# Substitutions in a minibinder against serine acetyltransferase

The target is bacterial serine acetyltransferase.

Target sequence: MIRTKEDLRTYIAADRKAQPPAKSLIKRHFDDVTKMKTLLRKSEYHHNNPGVIHKLLYCFHWWRCKRIQRSYCSELWPNVFGKGLMIWHPERIIVNGAARVGDYCSLSSGVVIAHSNHENPVIGDYVELMIDSKVLGGVHVADHVRIGANALVLKDIDEADTTWAGQPAHKIGATGTVEHPIPTIAKMED

Starting binder sequence: SKRRMYSVYAYRNGKPVVRMYRSEDGESFTVEYVDENGRKRSKTFKDKEEARIFAYKQARKWKQ

Backbone model:
């Protein structure tokens, strides 16, 4: 959660390391994903702090963030995602504000993370949600899980480093997310 | 009644043998594992990445 300026810098740096901004000045101007994530993090920082100035800055950054979200028919909320968020295609992403997702999550277009029966998903770190995949209800998803394109997750996925697909989702592989672009497992000494 | 967030890194005979828990405040990470004598052990870390690396090392013992 972003509470301090140092947290804000850490989250933005992690987001940009995981998904580098466009290098060209012209392409950078049209990099809506980087803009949206930056505005999201600034919104989180101000949302999580008391005072009139923070409330005003929250409204300013959040309004700008929501404008970009609306242009892609997407709905994202503060304090859902850990650091290092990757959004490969921003279209039609719907996320409930009470969901919780860990660090270094990757999303693509059409992903849904939503409640069912007033229960919201809790998703671990390094989880890949491929295009049009859905995680619904009070389910738990372990770290390093890959959820395949168009998969529908309605039950807990407790096993780390696995791949799931289908409607309803079932395990199709005993390998999970490759650390792209984040080399966290590279700290392991073999 | 609140469900604890955890990840299973290895099973044996359908039962978890290596898993990692997060504390509710997110400040610590505990890896539960089974040692060479079949005894349940745990090790607690403040660093998430160290906990994950340890869990992977323990899980390798169960992958053939």
């Amino acid at each position: 959660m972003i509470r301090t300026k140092e947290d804000l810098r850490t989250y933005i740096a992690a987001d940009r390391k995981a998904q580098p901004p466009a290098k060209s000045l012209i392409k950078r101007h049209f990099d809506d994903v980087t803009k949206m994530k930056t505005l999201l993090r600034k919104s989180e920082y101000h949302h999580n702090n008391p005072g009139v100035i923070h409330k005003l800055l929250y409204c300013f950054h959040w309004w700008r963030c929501k404008r970009i979200q609306r242009s892609y028919c997407s709905e994202l909320w503060p304090n859902v995602f850990g650091k290092g968020l990757m959004i490969w295609h921003p279209e039609r992403i719907i996320v409930n504000g009470a969901a919780r997702v860990g660090d270094y999550c990757s999303l693509s277009s059409g992903v849904v993370i939503a409640h069912s029966n007033h229960e919201n998903p809790v998703i671990g770190d390094y989880v890949e949600l491929m295009i049009d995949s859905k995680v619904l209800g009070g389910v738990h998803v372990a770290d390093h899980v890959r959820i395949g394109a168009n998969a529908l997750v309605l039950k807990d996925i407790d096993e780390a480093d696995t791949t799931w697909a289908g409607q309803p989702a079932h395990k199709i592989g005993a390998t999970g997310t490759v650390e792209h672009p984040i080399p966290t497992i590279a700290k392991m000494e073999d | 009644s609140k469900r604890r967030m955890y990840s299973v890194y290895a099973y044996r005979n359908g039962k978890p043998v290596v898993r990692m828990y997060r504390s509710e405040d997110g400040e610590s990470f505990t890896v539960e594992y089974v040692d060479e004598n079949g005894r349940k052990r745990s090790k607690t870390f403040k660093d998430k990445e160290e906990a994950r690396i340890f869990a992977y090392k323990q899980a390798r013992k169960w992958k053939q």

All structures and outcomes below are computed with a structural model, so they are plausible predictions that no measurement has confirmed.

## Step 1: S7A

With S7A, computed binding goes down, and the starting design remains the incumbent. In the binder's first strand, S7 rests against target A142 and forms a hydrogen bond to the backbone of target D143. Alanine is similarly small but has no hydroxyl, and the model cannot place this variant on the target with confidence. The missing hydrogen bond is a reasonable explanation, though there is no dependable pose to check it against.

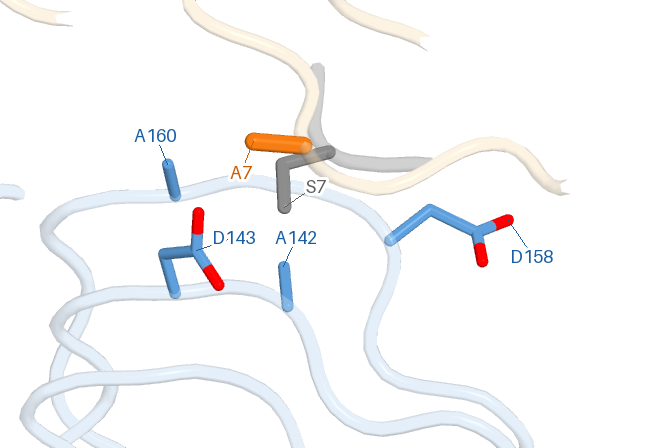
S7A, with the variant laid onto the earlier design's pose, shows the old side chain in gray, the new one in orange and target A142, D143, D158 and A160 in blue. Dashes in these pictures mark polar contacts in a single prediction; the text goes by what most predictions agree on, which may be fewer bonds.

## Step 2: Y56R

Y56R raises computed binding and becomes the incumbent. The tyrosine, on the binder's helix, forms a hydrogen bond to target D161 and lies against D161 and M188. Arginine replaces those contacts with salt bridges to target D161 and E179. A long, positively charged side chain probably suits these neighboring carboxylates better than a neutral aromatic ring does.

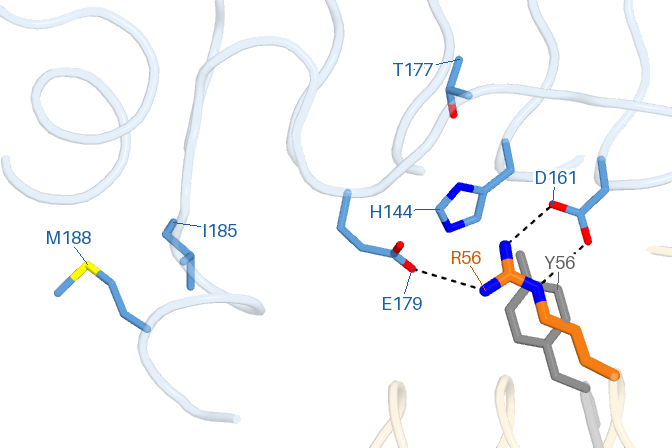
Y56R is shown with target H144, D161, E179 and M188 among the surrounding residues.

## Step 3: Y11R

Computed binding goes up with Y11R, which is carried forward. In the binder's first strand, Y11 leans against target E159, whereas R11 forms a salt bridge with target D158.

Elsewhere, binder M5 loses contact with target G124, and binder Y6 gives up both its packing against target H140 and its hydrogen bond to D158. The new charge pair on this acidic loop seems to be worth more than those losses.

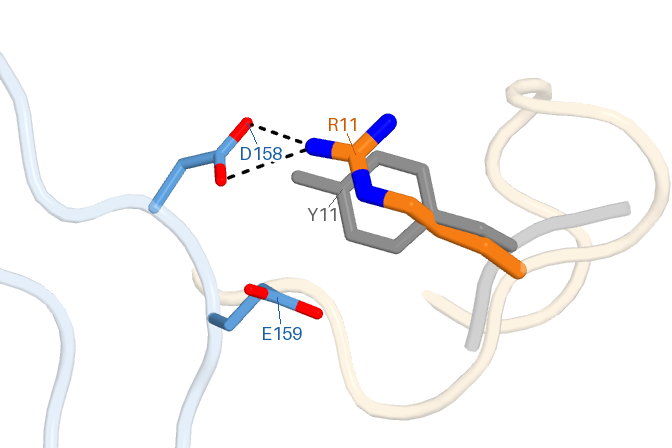
Y11R is shown beside target D158 and E159.

## Step 4: M5F

M5F sends computed binding up and joins the incumbent. In the binder's N-terminal loop, M5 by now touches only target V122. Phenylalanine spreads across target V122, I123, G124, H140, V141 and A142. That patch is largely nonpolar, and a broad, rigid ring likely covers it better than a thin, flexible methionine.

Other contacts shift too. Binder S7 gains packing against target A142, and binder R11 adds a salt bridge to target E159. Binder K48 trades target D143 for D103, while binder R52 loses a hydrogen bond to target H144.

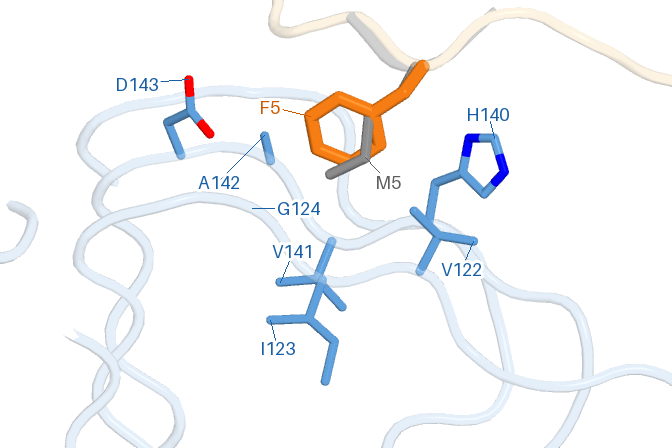
M5F is shown with target V122, I123, G124, H140, V141, A142 and D143.

## Step 5: K48D

K48D brings a large drop in computed binding, so the incumbent keeps its lysine. From the binder's helix, K48 forms salt bridges with target D103 and D125. Aspartate removes them and puts a negative charge close to D125, which presumably turns attraction into repulsion.

Binder R22 picks up a salt bridge to D125, and binder R52 regains its hydrogen bond to target H144, but these evidently do not cover the cost. Binder R3 also loses a hydrogen bond to target H140.

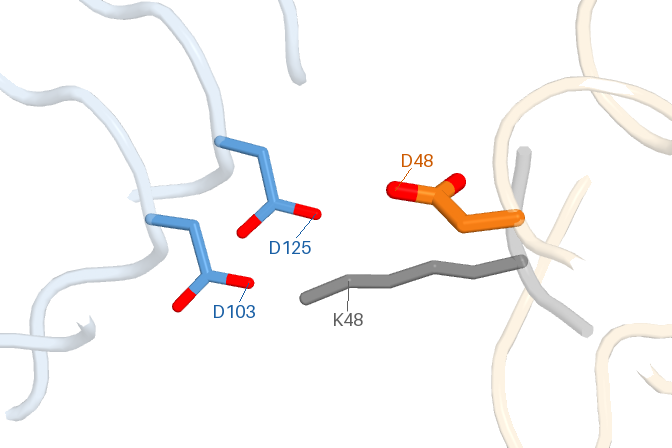
K48D is shown next to target D103 and D125.

## Step 6: S7Y

Computed binding falls sharply with S7Y, and the substitution is dropped. Tyrosine lies against target A142 and D143, but it does not reproduce serine's hydrogen bond to the D143 backbone. Its hydroxyl sits at the far end of a ring, probably too far out to do the same job.

Binder F5 also loses contact with target I123, and binder K48 switches from target D103 to D143, suggesting that the extra bulk disturbs the fit. Together with alanine, this points to a need for a hydroxyl close to the main chain.

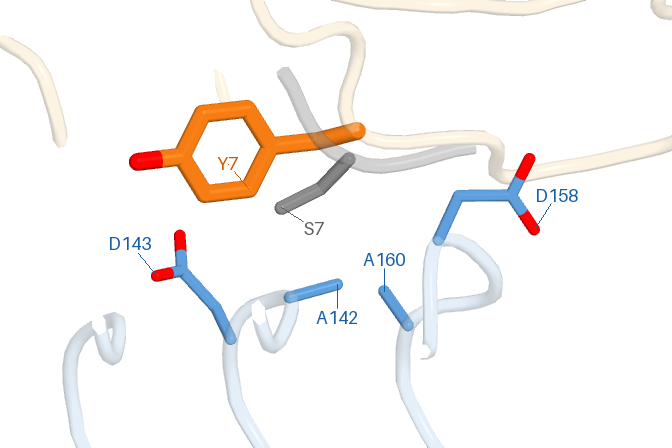
S7Y is shown with target A142, D143, D158 and A160.

## Step 7: R4N

R4N lowers computed binding and is not kept. Both arginine and asparagine at this binder loop position only graze target H140, so their own contacts do not explain the result.

The neighbor offers a clue: binder R3 loses its hydrogen bonds to target H140 and the G138 backbone, along with its packing against H140. Meanwhile, binder K48 gains a salt bridge to target D143, and binder R52 a hydrogen bond to target H144. R4 may help position the loop, or simply add positive charge near an acidic surface.

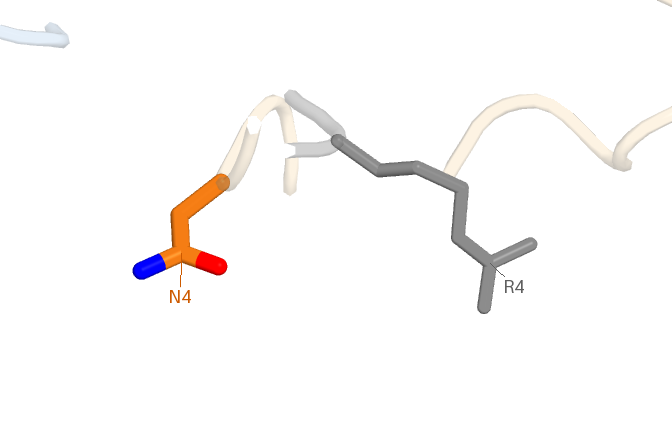
R4N is shown with no target residue close enough to be drawn.

## Step 8: R56D

With R56D, computed binding goes down a long way, and the incumbent stands. Binder R56 forms salt bridges with target D161 and E179, and it also lies against and hydrogen bonds to target H144. Aspartate loses all of this and brings a like charge close to D161.

Binder R52 now pairs with D161 and hydrogen bonds to H144, but abandons target D125 and D143. Binder R22 takes up D125, and binder R3 loses its hydrogen bond to target H140. The results at position 56 follow charge: positive arginine beats neutral tyrosine, and negative aspartate is heavily penalized.

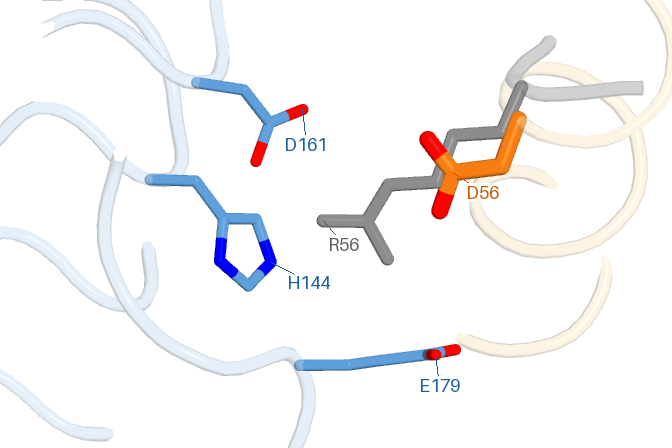
R56D is shown with target H144, D161 and E179.

## Step 9: M20L, E50K and Q58I

Together, M20L, E50K and Q58I push computed binding up, and all three enter the incumbent. M20, in the binder's second strand, only brushes target D143, and L20 has no persistent contact. Helix positions 50 and 58 make no lasting contact with the target before or after.

Binder R52 gains a salt bridge to target E179, while binder R56 stops packing against target H144. The direct contacts of the substituted residues do not account for the gain. A more positive net charge or a steadier binder fold could contribute, but no substitution is tested alone, so none can take the credit.

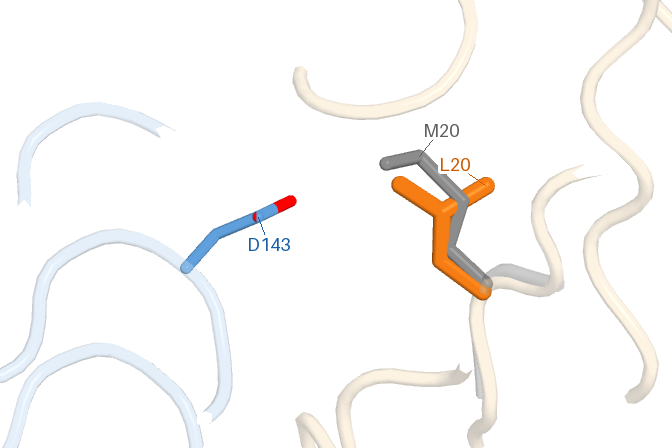
M20L is shown near target D143.

## Step 10: F5I, Y9N and K48R

The combination of F5I, Y9N and K48R cuts computed binding steeply and is discarded. In the incumbent, binder F5 covers the target patch around V122 and H140, binder Y9 rests on target A160, and binder K48 pairs with target D103 and D125.

The model finds no reliable placement for the variant, so its contacts cannot be read. Isoleucine and asparagine offer less packing surface than the rings they replace, and arginine keeps the charge but changes its shape. Any of these could matter, and the step cannot separate them.

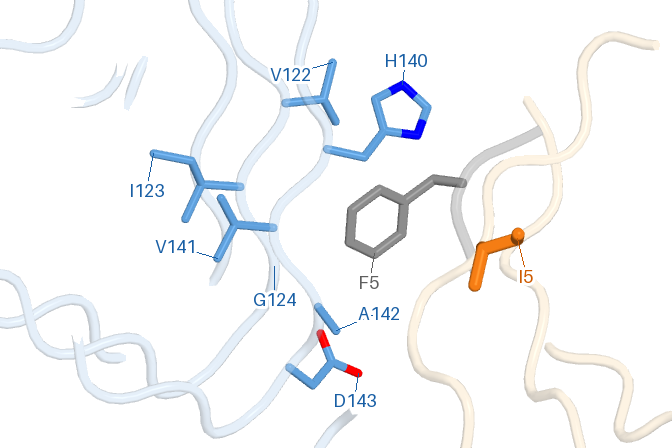
F5I, with the variant laid onto the earlier design's pose, is shown with target V122 to G124 and H140 to D143.

## Step 11: R3L

R3L takes computed binding down by a wide margin, leaving the incumbent unchanged. From the binder's N-terminal loop, R3 hydrogen bonds to the backbone of target G138, lies against target H140 and forms a salt bridge with target D156.

Leucine has neither a charge nor a side-chain hydrogen bond donor, and it makes no sustained contact. Binder R56 regains its packing against target H144, but that apparently counts for little beside the loss of the loop's polar anchor.

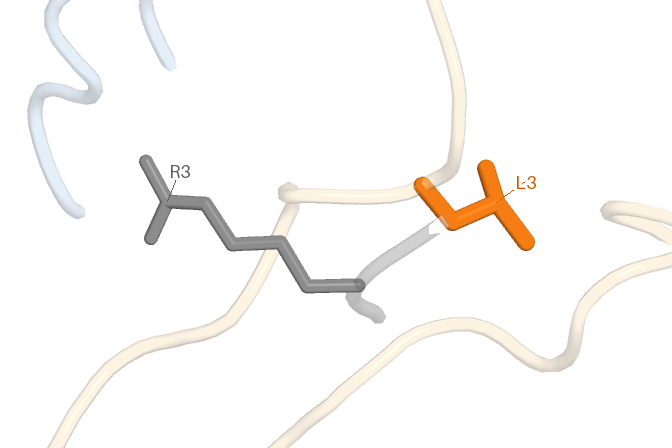
R3L is shown with the old binder laid onto the new pose and no target residue near enough to be drawn.

## Step 12: F5M, R52W and R56Y

Computed binding drops heavily under F5M, R52W and R56Y, and none is retained. F5M and R56Y undo earlier gains at the nonpolar patch and at target D161 and E179. R52W puts a bulky, neutral ring on the binder's helix, where arginine forms salt bridges with target D125, D143 and E179 and lies against H144.

No trustworthy pose emerges. Losing both helix arginines plausibly leaves the acidic surface short of partners, but the share due to R52W alone is unknown.

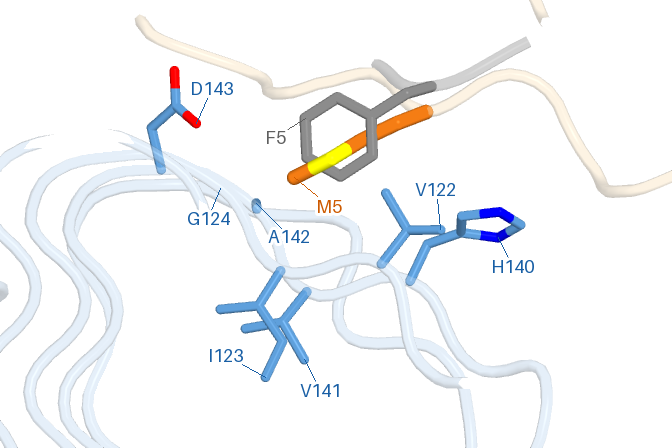
F5M is shown with target V122 to G124 and H140 to D143.

## Step 13: R3Q

With R3Q, computed binding goes down, so the incumbent keeps its arginine. Glutamine is polar but shorter and uncharged. It merely skims target H140, without arginine's links to target G138 and D156.

Binder K2 moves in to lie against H140 and form a salt bridge with D156. This partial replacement may explain why the penalty is smaller than with leucine.

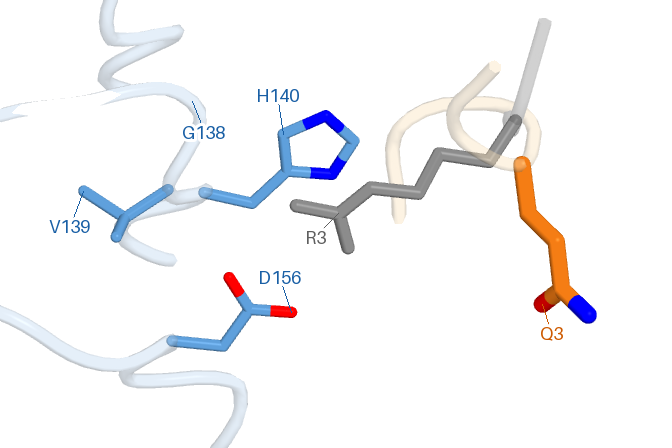
R3Q is shown with target G138, V139, H140 and D156.

## Step 14: S7W

S7W causes a steep fall in computed binding and is set aside. Tryptophan replaces the small binder serine that sits against target A142 and hydrogen bonds to the D143 backbone, and the model can no longer settle on a pose.

Crowding is a likely factor, but size cannot be the whole story, since alanine also loses. What alanine, tyrosine and tryptophan all lack is a hydroxyl near the main chain.

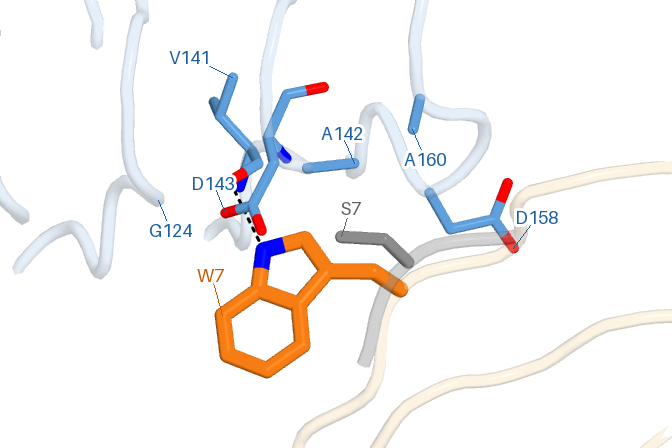
S7W is shown with target G124, V141, A142, D143, D158 and A160.

## Step 15: R3T

Computed binding declines with R3T, and the incumbent stays. Threonine makes only glancing contact with target H140 and loses arginine's interactions with target G138 and D156. As with glutamine, binder K2 takes over the contacts with H140 and D156 without restoring the predicted binding. Arginine's combination of reach, charge and hydrogen bonding seems to be what all three replacements are missing.

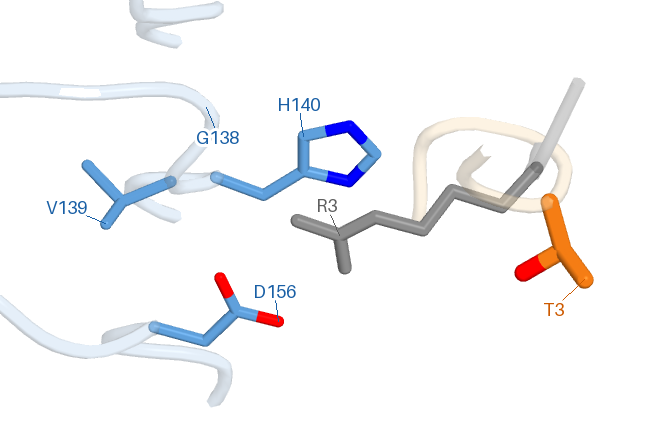
R3T is shown with target G138, V139, H140 and D156.

## The final design

The best design overall is the incumbent from step 9, carrying M5F, Y11R, M20L, E50K, Y56R and Q58I. Its computed binding is far above that of the starting design, and the model is confident in its interface.

Final binder sequence: SKRRFYSVYARRNGKPVVRLYRSEDGESFTVEYVDENGRKRSKTFKDKEKARIFARKIARKWKQ

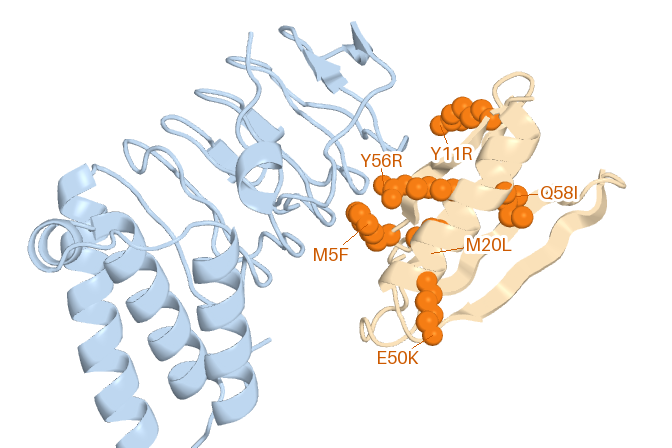
The whole final complex is shown with the target in pale blue, the binder in pale orange and the side chains that differ from the start as orange spheres.

## What this target wants from a binder

The predictions favor long, positively charged side chains facing the target's acidic loops. Binder R3 pairs with target D156, R11 with D158 and E159, K48 with D103 and D125, R52 with D125, D143 and E179, and R56 with D161 and E179. The case is clearest at positions 3, 11, 48 and 56, each tested alone. R4 also appears worth keeping despite its marginal contact.

Among these charges, the model prefers a broad aromatic ring at binder position 5, covering target V122 to G124 and H140 to A142, and serine at position 7 for the D143 backbone. Binder V8 adds main-chain hydrogen bonds to target D158 and A160, and Y9 rests on A160, though neither is tested alone.

The predictions argue against aspartate at binder positions 48 and 56, neutral replacements for R3, and either adding bulk or removing the hydroxyl at position 7. Binder E49 still sits close to the like charge of target E179, so changing it is a reasonable but untested idea.